Researcher: The target is a lipocalin-like domain-containing protein from Spirosomataceae, possibly a single domain of it: MTNRTNYCRTQLLMFVTLTLLSVACQKNEPELPLADQILGSYTVTSYKSGNASVNLPATTTTGITVTAKITSTKVTEDVASFTFIFTQTKSGIASSSNSKLENVSLKKGSNGAIEGSIGMDGISWQNNQLTLTFGDADPAKVLTIYGKKD

The starting design is an 80-residue minibinder: MSKEEMIKKFKDKFEKAFGRSADDLEFKAEEDEDGEYYITLRLKEDPDNSFFVYFEEFDKDGKLSPFIRLLFYISLKRKR

Computed backbone of the complex, before any changes:
């Protein structure tokens, strides 16, 4: 029995060990950072306030046309900021306003959605659809906004 | 009705509807091309955020549609 036999066994064990480590590494596929997944612009399709829901774009009884957008911006890999922009127009009269949720920490929920909250406000994202909630202690004042990625 | 009277009436409706002071807001009554008056609201400290509404958006009980409540709520919600 020579050292050559023992050397071959040692090399085989080392090769098998490296192969097993490679298989384990292959199971960890990279995913884009959460902030990069939700980054971009969204067109608001509807909102809900209390028990009432409204589809956008909409025109009021006085002829004001209303549209809205949400923009997500990256702060870090796990932190994003959101700007909700609201625009009114009628016959050359225009105005806009915005509300922001800044520095929202993101996490993945058990259903695979990206979620985040700050105070009573929050977001939920799945399948390029963004839900933005401006919370309130009064349920009738909770505002939920639904956006679809552009 | 004068523009000042329109603003006072609108401000009173606003404060009742939202249960808050309107002292942080600037109100302006304007006339559109058809002679109808509308009110523009601005945050005094952030006048680039503005909002306009007609009196007809208040119902006869002084309540607002959910659509118009969204407009007020977002435009005037704290700057987070």
């Amino acid at each position: 029995m020579t050292n050559r036999t023992n050397y071959c066994r040692t090399q085989l064990l080392m090769f098998v060990t490296l192969t097993l480590l490679s298989v384990a590494c292959q199971k960890n596929e990279p995913e884009l950072p959460l902030a990069d997944q939700i980054l971009g612009s969204y067109t608001v399709t509807s909102y809900k306030s209390g028990n009432a829901s409204v589809n956008l774009p909409a025109t009021t009884t006085t002829g004001i046309t209303v549209t809205a957008k949400i923009t997500s911006t990256k702060v870090t890999e796990d932190v994003a900021s959101f700007t909700f922009i609201f625009t009114q127009t009628k016959s050359g009269i225009a105005s806009s306003s915005n509300s922001k949720l800044e520095n929202v920490s993101l996490k993945k929920g058990s259903n695979g959605a990206i979620e985040g909250s700050i105070g009573m406000d929050g977001i939920s994202w799945q399948n390029n659809q963004l839900t933005l909630t401006f919370g309130d202690a009064d349920p009738a004042k909770v505002l939920t906004i639904y956006g679809k990625k552009d | 009705m004068s523009k000042e009277e329109m603003i006072k009436k609108f401000k009173d409706k606003f404060e009742k509807a939202f249960g808050r002071s309107a002292d942080d807001l600037e109100f302006k009554a304007e006339e559109d091309e058809d002679g109808e008056y509308y009110i523009t609201l601005r945050l005094k400290e952030d006048p680039d955020n503005s909002f306009f509404v007609y009196f007809e958006e208040f119902d006869k009980d002084g309540k607002l549609s959910p659509f118009i409540r969204l407009l007020f709520y977002i435009s005037l919600k704290r700057k987070r």

Where does it sit?

Modeller: Every structure and outcome here is computed, not measured. The binder's third strand runs beside the target strand carrying S96, and the loop after it reaches target T62. The binder's second helix lies across a largely hydrophobic sheet surface that includes target Y47, V66, F84, F86 and L143. We compare each design with the baseline, the best one so far.

Researcher: Which better describes V53I, in the third strand: a stronger predicted binder than the starting design, or a weaker one?

Modeller: A stronger one, so it becomes the baseline. Both side chains only graze target I64. Nearby, binder F52 gains contact with target T89, and binder E57 adds hydrogen bonds to target T61 and the T62 backbone, while the second helix loses some contacts. Isoleucine suits a strand, and its extra carbon may adjust how this one sits.

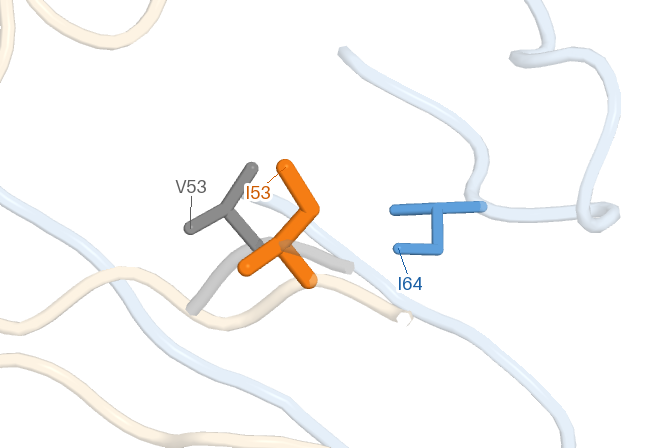
V53I beside target I64, with the old side chain gray, the new one orange and target residues blue. The close-ups each come from a single predicted structure, whose polar contacts are dashed; only those that persist from model to model count as bonds in the text.

Researcher: My colleague thinks D48R, in the loop before that strand, is predicted to bind more poorly. Is that true?

Modeller: Yes, much more poorly. Either residue just brushes target S96. Binder L70 regains target L143, but binder F52 loses target T89 and K90, and binder E57 loses its bond to target T61. A long, positive side chain may disturb the loop and the adjoining strand.

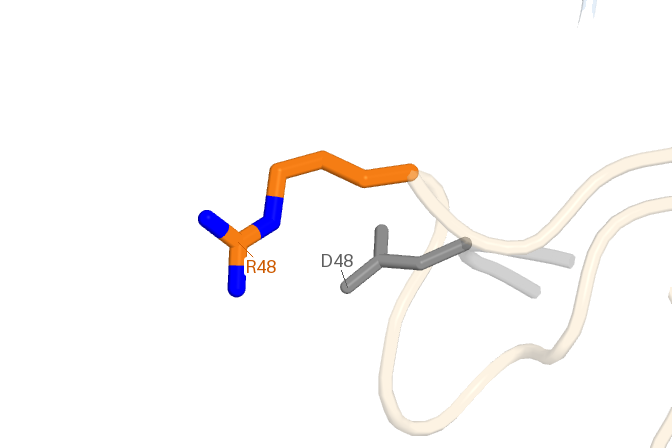
D48R, with no target residue close enough to draw.

Researcher: Any binding benefit from D32W, L70V and Y73F together?

Modeller: None. They are a large predicted liability, and the binder has no reliable placement. In the baseline, first-strand D32 only skims target K90 and I93. On the second helix, L70 rests against target Y47, S49 and A52, and Y73 lies against target K141, hydrogen-bonding to its backbone. The swaps remove a charge, shorten a hydrophobic side chain and delete a hydroxyl, and we can't separate their effects.

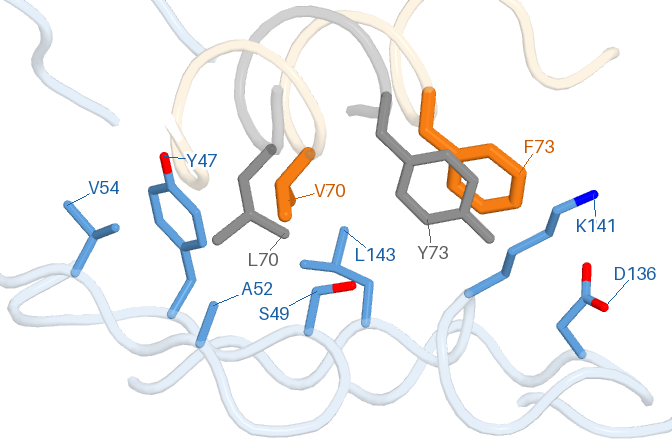
L70V and Y73F with target Y47, S49, A52, V54, D136, K141 and L143.

Researcher: After E56Y, in the loop following the third strand, how well does this binder bind?

Modeller: Probably far less well. The glutamate lightly touches target T62, while the tyrosine finds no lasting partner. The binder shifts: its D32 forms a salt bridge with target K90, but its I68 and L70 lose target T60 and A52, respectively. The ring may fit poorly in this loop.

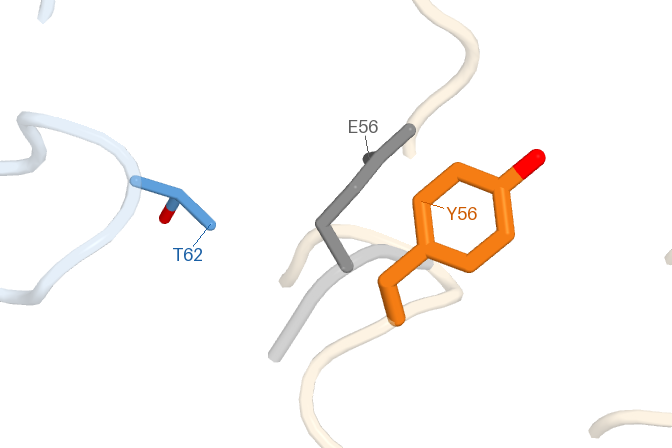
E56Y near target T62.

Researcher: Predict the consequence of Y38N, in the second strand, for target engagement.

Modeller: Probably much weaker engagement. The tyrosine lies against target I93, and with asparagine no dependable binding arrangement emerges. A small polar amide is likely a poor substitute for a ring covering a hydrophobic side chain.

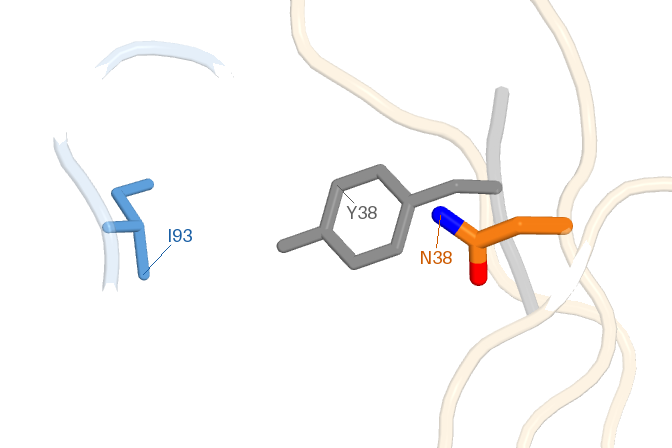
Y38N beside target I93.

Researcher: Does R20E, in a loop after the first helix, retain, exceed or fall short of the baseline's predicted binding?

Modeller: It exceeds it, and joins V53I in the baseline. Neither residue keeps contact with the target, and the only interface change is a lost hydrogen bond from binder Y54 to target K90. The contacts don't explain the gain, though the charge reversal might help the binder's own electrostatics.

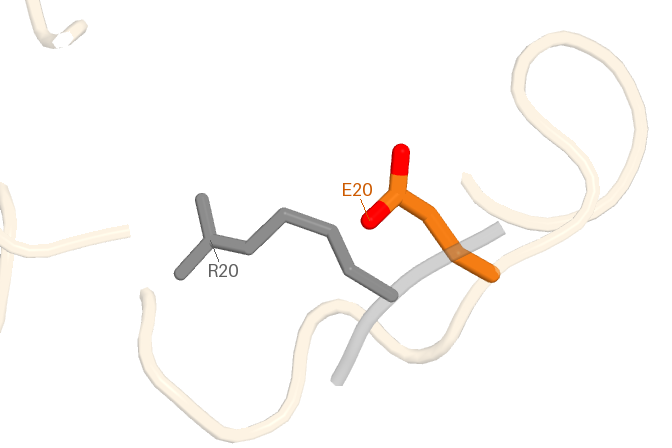
R20E, with no target residue near enough to show.

Researcher: Is I74A, on the second helix, a stronger or weaker predicted binder?

Modeller: Neither; it is about equivalent, so the baseline keeps isoleucine. That side chain nestles among target Y47, F84, F86 and L143, whereas alanine only grazes target F84, S99 and L143. Binder Y54 recovers its bond to target K90. Alanine's preference for helices may offset the lost packing, or that packing may contribute little.

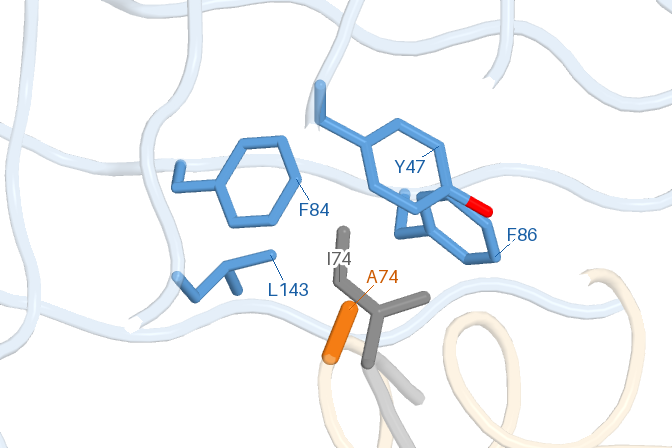
I74A with target Y47, F84, F86 and L143.

Researcher: My colleague expects P66S, at the start of that helix, to weaken binding. Do the predictions agree?

Modeller: They do, and by a wide margin. Neither proline nor serine holds a steady target contact here, though binder I68 loses target T60. That hardly explains so large a drop. Proline's rigid backbone may help set the start of the helix.

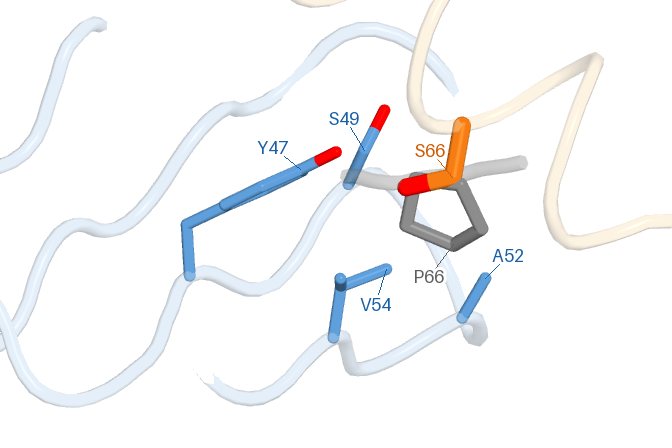
P66S with target Y47, S49, A52 and V54, the old binder laid onto the new pose.

Researcher: Any binding benefit from L71D, further along the helix?

Modeller: No, a severe predicted penalty. Leucine sits against target V66 and F86, and with aspartate the binder's position becomes uncertain. Burying a carboxylate against those nonpolar residues would strip away its water with no compensating partner, which is the likely cost.

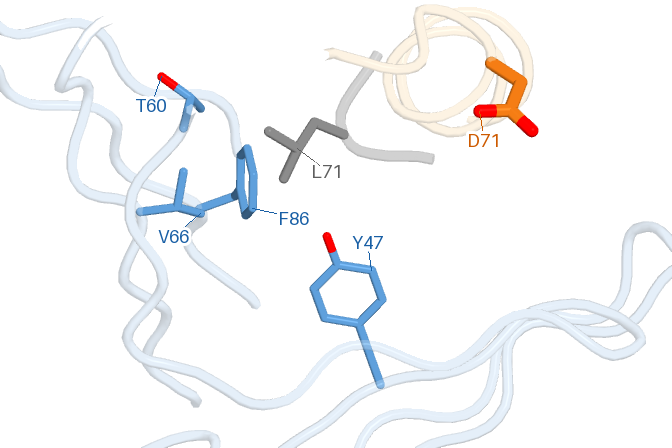
L71D with target Y47, T60, V66 and F86, the variant laid onto the earlier design's pose.

Researcher: How well does the binder bind after E57S, in the loop following the third strand?

Modeller: Probably much less well. The glutamate hydrogen-bonds to target T60, T61 and T62, including the T62 backbone, and also leans against T62. With serine there is no convincing pose. It can form hydrogen bonds, but probably lacks the reach and the carboxylate needed to span these threonines.

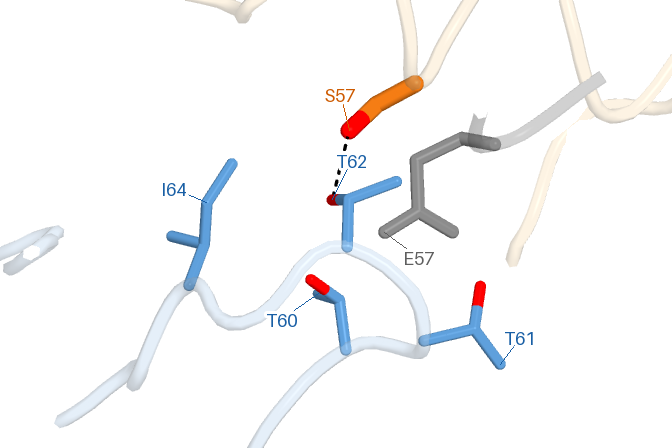
E57S with target T60, T61, T62 and I64.

Researcher: What does F52W, in the third strand, do to target engagement?

Modeller: It is predicted to weaken it greatly. Phenylalanine fits among target I64, Q88, T89, K90, I93, A94 and S95, with a backbone hydrogen bond to Q88. Tryptophan keeps all that except T89 and K90. Binder S50 also loses its backbone pairing with target S96, binder Y38 loses target I93, and binder E57 loses target T61. New contacts form with target K90 and Y47 elsewhere, but the larger ring seems to pry the strands apart.

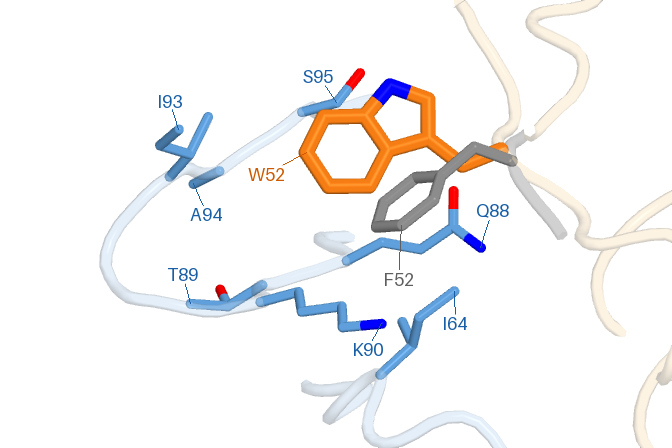
F52W among target I64, Q88, T89, K90, I93, A94 and S95.

Researcher: Does F51T, next door, retain, exceed or fall short of the baseline's predicted binding?

Modeller: It falls far short. The phenylalanine lies against target Q88, and the threonine design has no well-defined placement. A short, branched, polar side chain may leave a gap at the interface or within the binder.

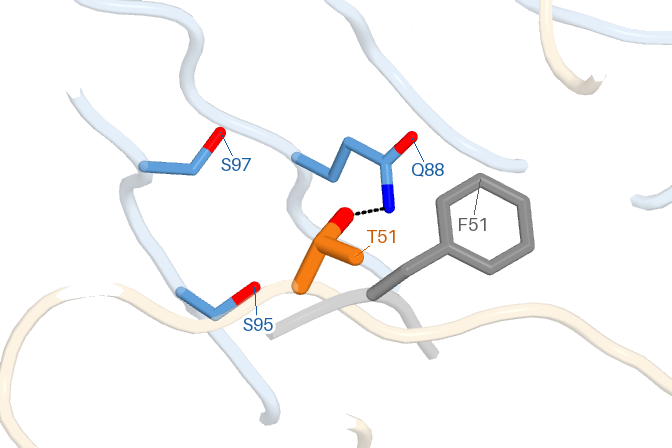
F51T with target Q88, S95 and S97.

Researcher: Which describes E57F: a stronger predicted binder or a weaker one?

Modeller: A far weaker one, again without a trustworthy pose. Phenylalanine has bulk, but its side chain cannot hydrogen-bond to target T60, T61 or T62. Together with the serine result, this suggests the position needs both reach and hydrogen-bond acceptors.

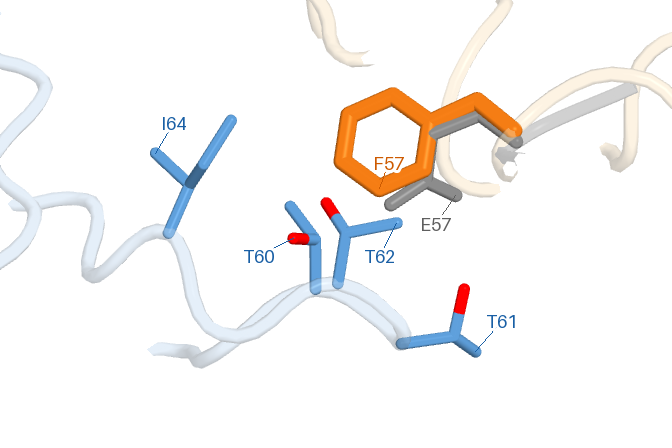
E57F with target T60, T61, T62 and I64, the variant laid onto the earlier design's pose.

Researcher: My colleague suspects that K77T, at the end of the second helix, binds more poorly. Your opinion?

Modeller: No, predicted binding is comparable, and the baseline stands. The lysine touches target F134 and G135 in the starting design, but has no persistent contact in the baseline. Nor does threonine, so there seems little to lose.

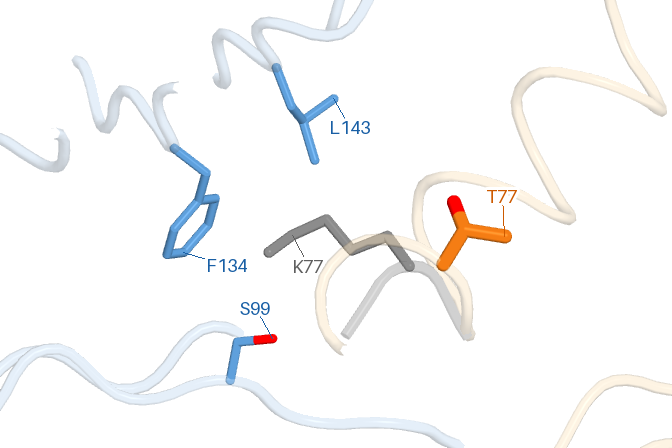
K77T with target S99, F134 and L143.

Researcher: Any binding benefit from combining N49Q, F51M and L71Y?

Modeller: Yes, a predicted benefit, and all three enter the baseline. In the loop, Q49 keeps the asparagine's contact with target S97 and its hydrogen bond to the target N98 backbone. M51 only brushes target Q88 and S95, while Y71 keeps target V66 and F86 and adds Q88. Binder S50 and S75 gain hydrogen bonds to the target S96 backbone and S97, respectively. Binder F67 gains target V66, though binder I74 loses target F84.

Tyrosine plausibly suits a nonpolar patch with a polar rim, and methionine may supply hydrophobic bulk that threonine lacks. No single swap can take the credit.

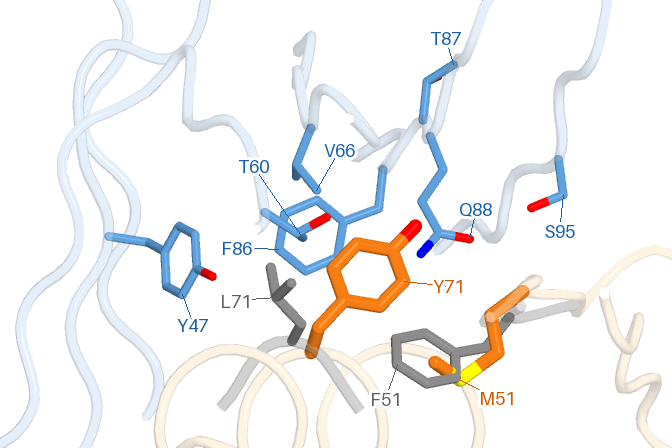
L71Y and F51M with target Y47, T60, V66, F86, T87, Q88 and S95.

Researcher: After P66S, F67L and I74A, all on the second helix, how well does it bind?

Modeller: Probably far less well, and its placement is unresolved. In the baseline, P66 has no steady contact, F67 covers target V54, A58, T60 and V66, and I74 meets target Y47, F86 and L143. P66S alone is very costly in an earlier baseline and I74A about neutral, so the serine might suffice to explain this. The effect of F67L remains unknown.

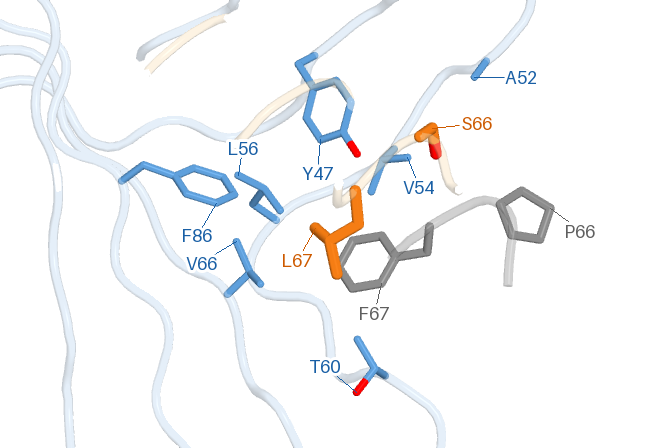
F67L and P66S with target Y47, A52, V54, L56, T60, V66 and F86.

Researcher: Predict how F52S affects target engagement.

Modeller: Probably much weaker engagement, with no credible pose. Serine gives up the ring that sits between target I64 and the stretch from Q88 to S95. Since tryptophan also fares badly, this pocket seems to want something close to phenylalanine in size and shape.

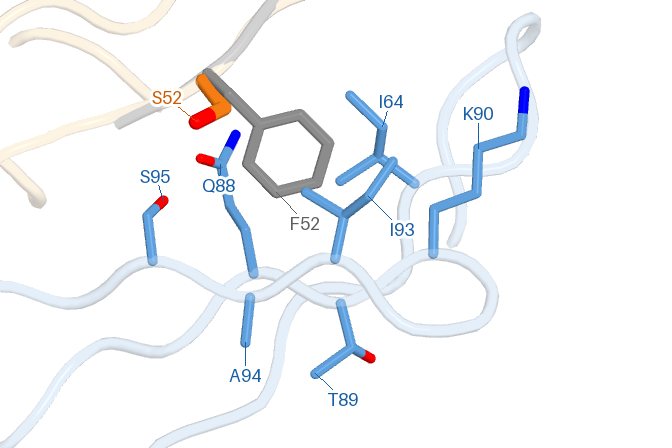
F52S with target I64, Q88, T89, K90, I93, A94 and S95, the variant laid onto the earlier design's pose.

Researcher: Do D12E, E36K and D48S together retain, exceed or fall short of the baseline's predicted binding?

Modeller: They roughly retain it, and are not carried forward. Binder positions 12, in the first helix, and 36, in the second strand, make no lasting target contact either way. D48 skims target S96, S97 and N98, and serine skims only S96. The trouble with D48R may therefore be arginine's size or positive charge more than the loss of aspartate, though the accompanying swaps leave that uncertain.

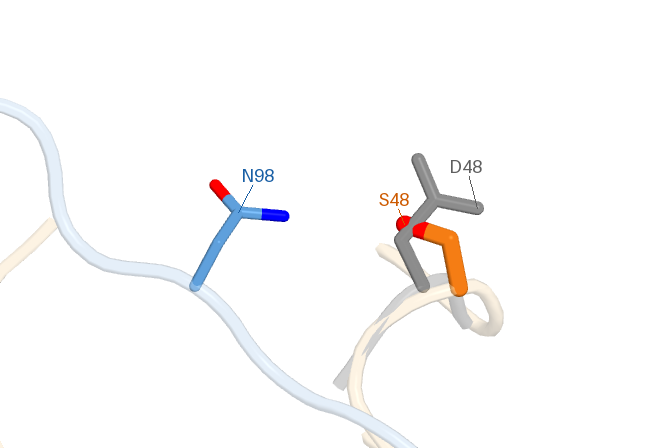
D48S near target N98.

Researcher: Which design is best overall?

Modeller: The one carrying R20E, N49Q, F51M, V53I and L71Y. It is predicted to bind far better than the starting design, with a confidently modelled interface, and its sequence is: MSKEEMIKKFKDKFEKAFGESADDLEFKAEEDEDGEYYITLRLKEDPDQSMFIYFEEFDKDGKLSPFIRLYFYISLKRKR

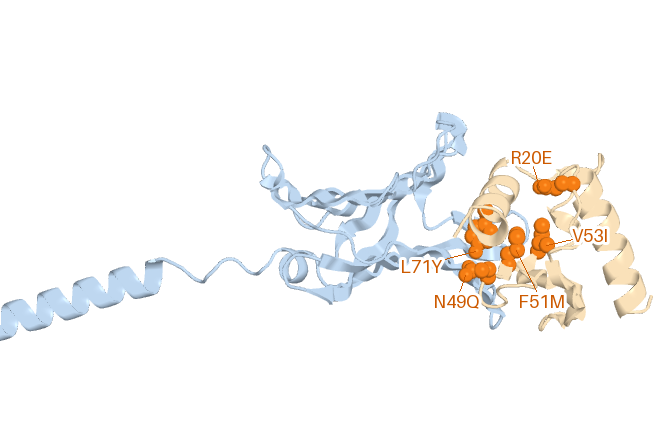
The final complex, target pale blue and binder pale orange, with side chains that differ from the start as orange spheres.

Researcher: What does this target want from a binder?

Modeller: The predictions favor a strand that pairs with target S96 through binder S50 and sets F52 into the pocket by target I64 and Q88. They favor an aromatic at binder 38 against target I93, and glutamate at binder 57 for the threonines around target T62. On the helix, they favor a large, uncharged side chain at binder 71 over target V66 and F86. Binder F67 and L70 extend that packing, and binder R78 and R80 hydrogen-bond to target S99 and the N98 backbone, though none of these four is swapped alone.

Within the binder, the predictions also favor proline at 66, isoleucine at 53, glutamate at 20 and a long hydrophobic residue at 51, while 74 and 77 tolerate smaller side chains. They argue against tryptophan or serine at 52, serine or phenylalanine at 57, aspartate at 71, asparagine at 38, threonine at 51 and serine at 66. They also disfavor arginine at 48 and tyrosine at 56, even though those loop positions hardly meet the target.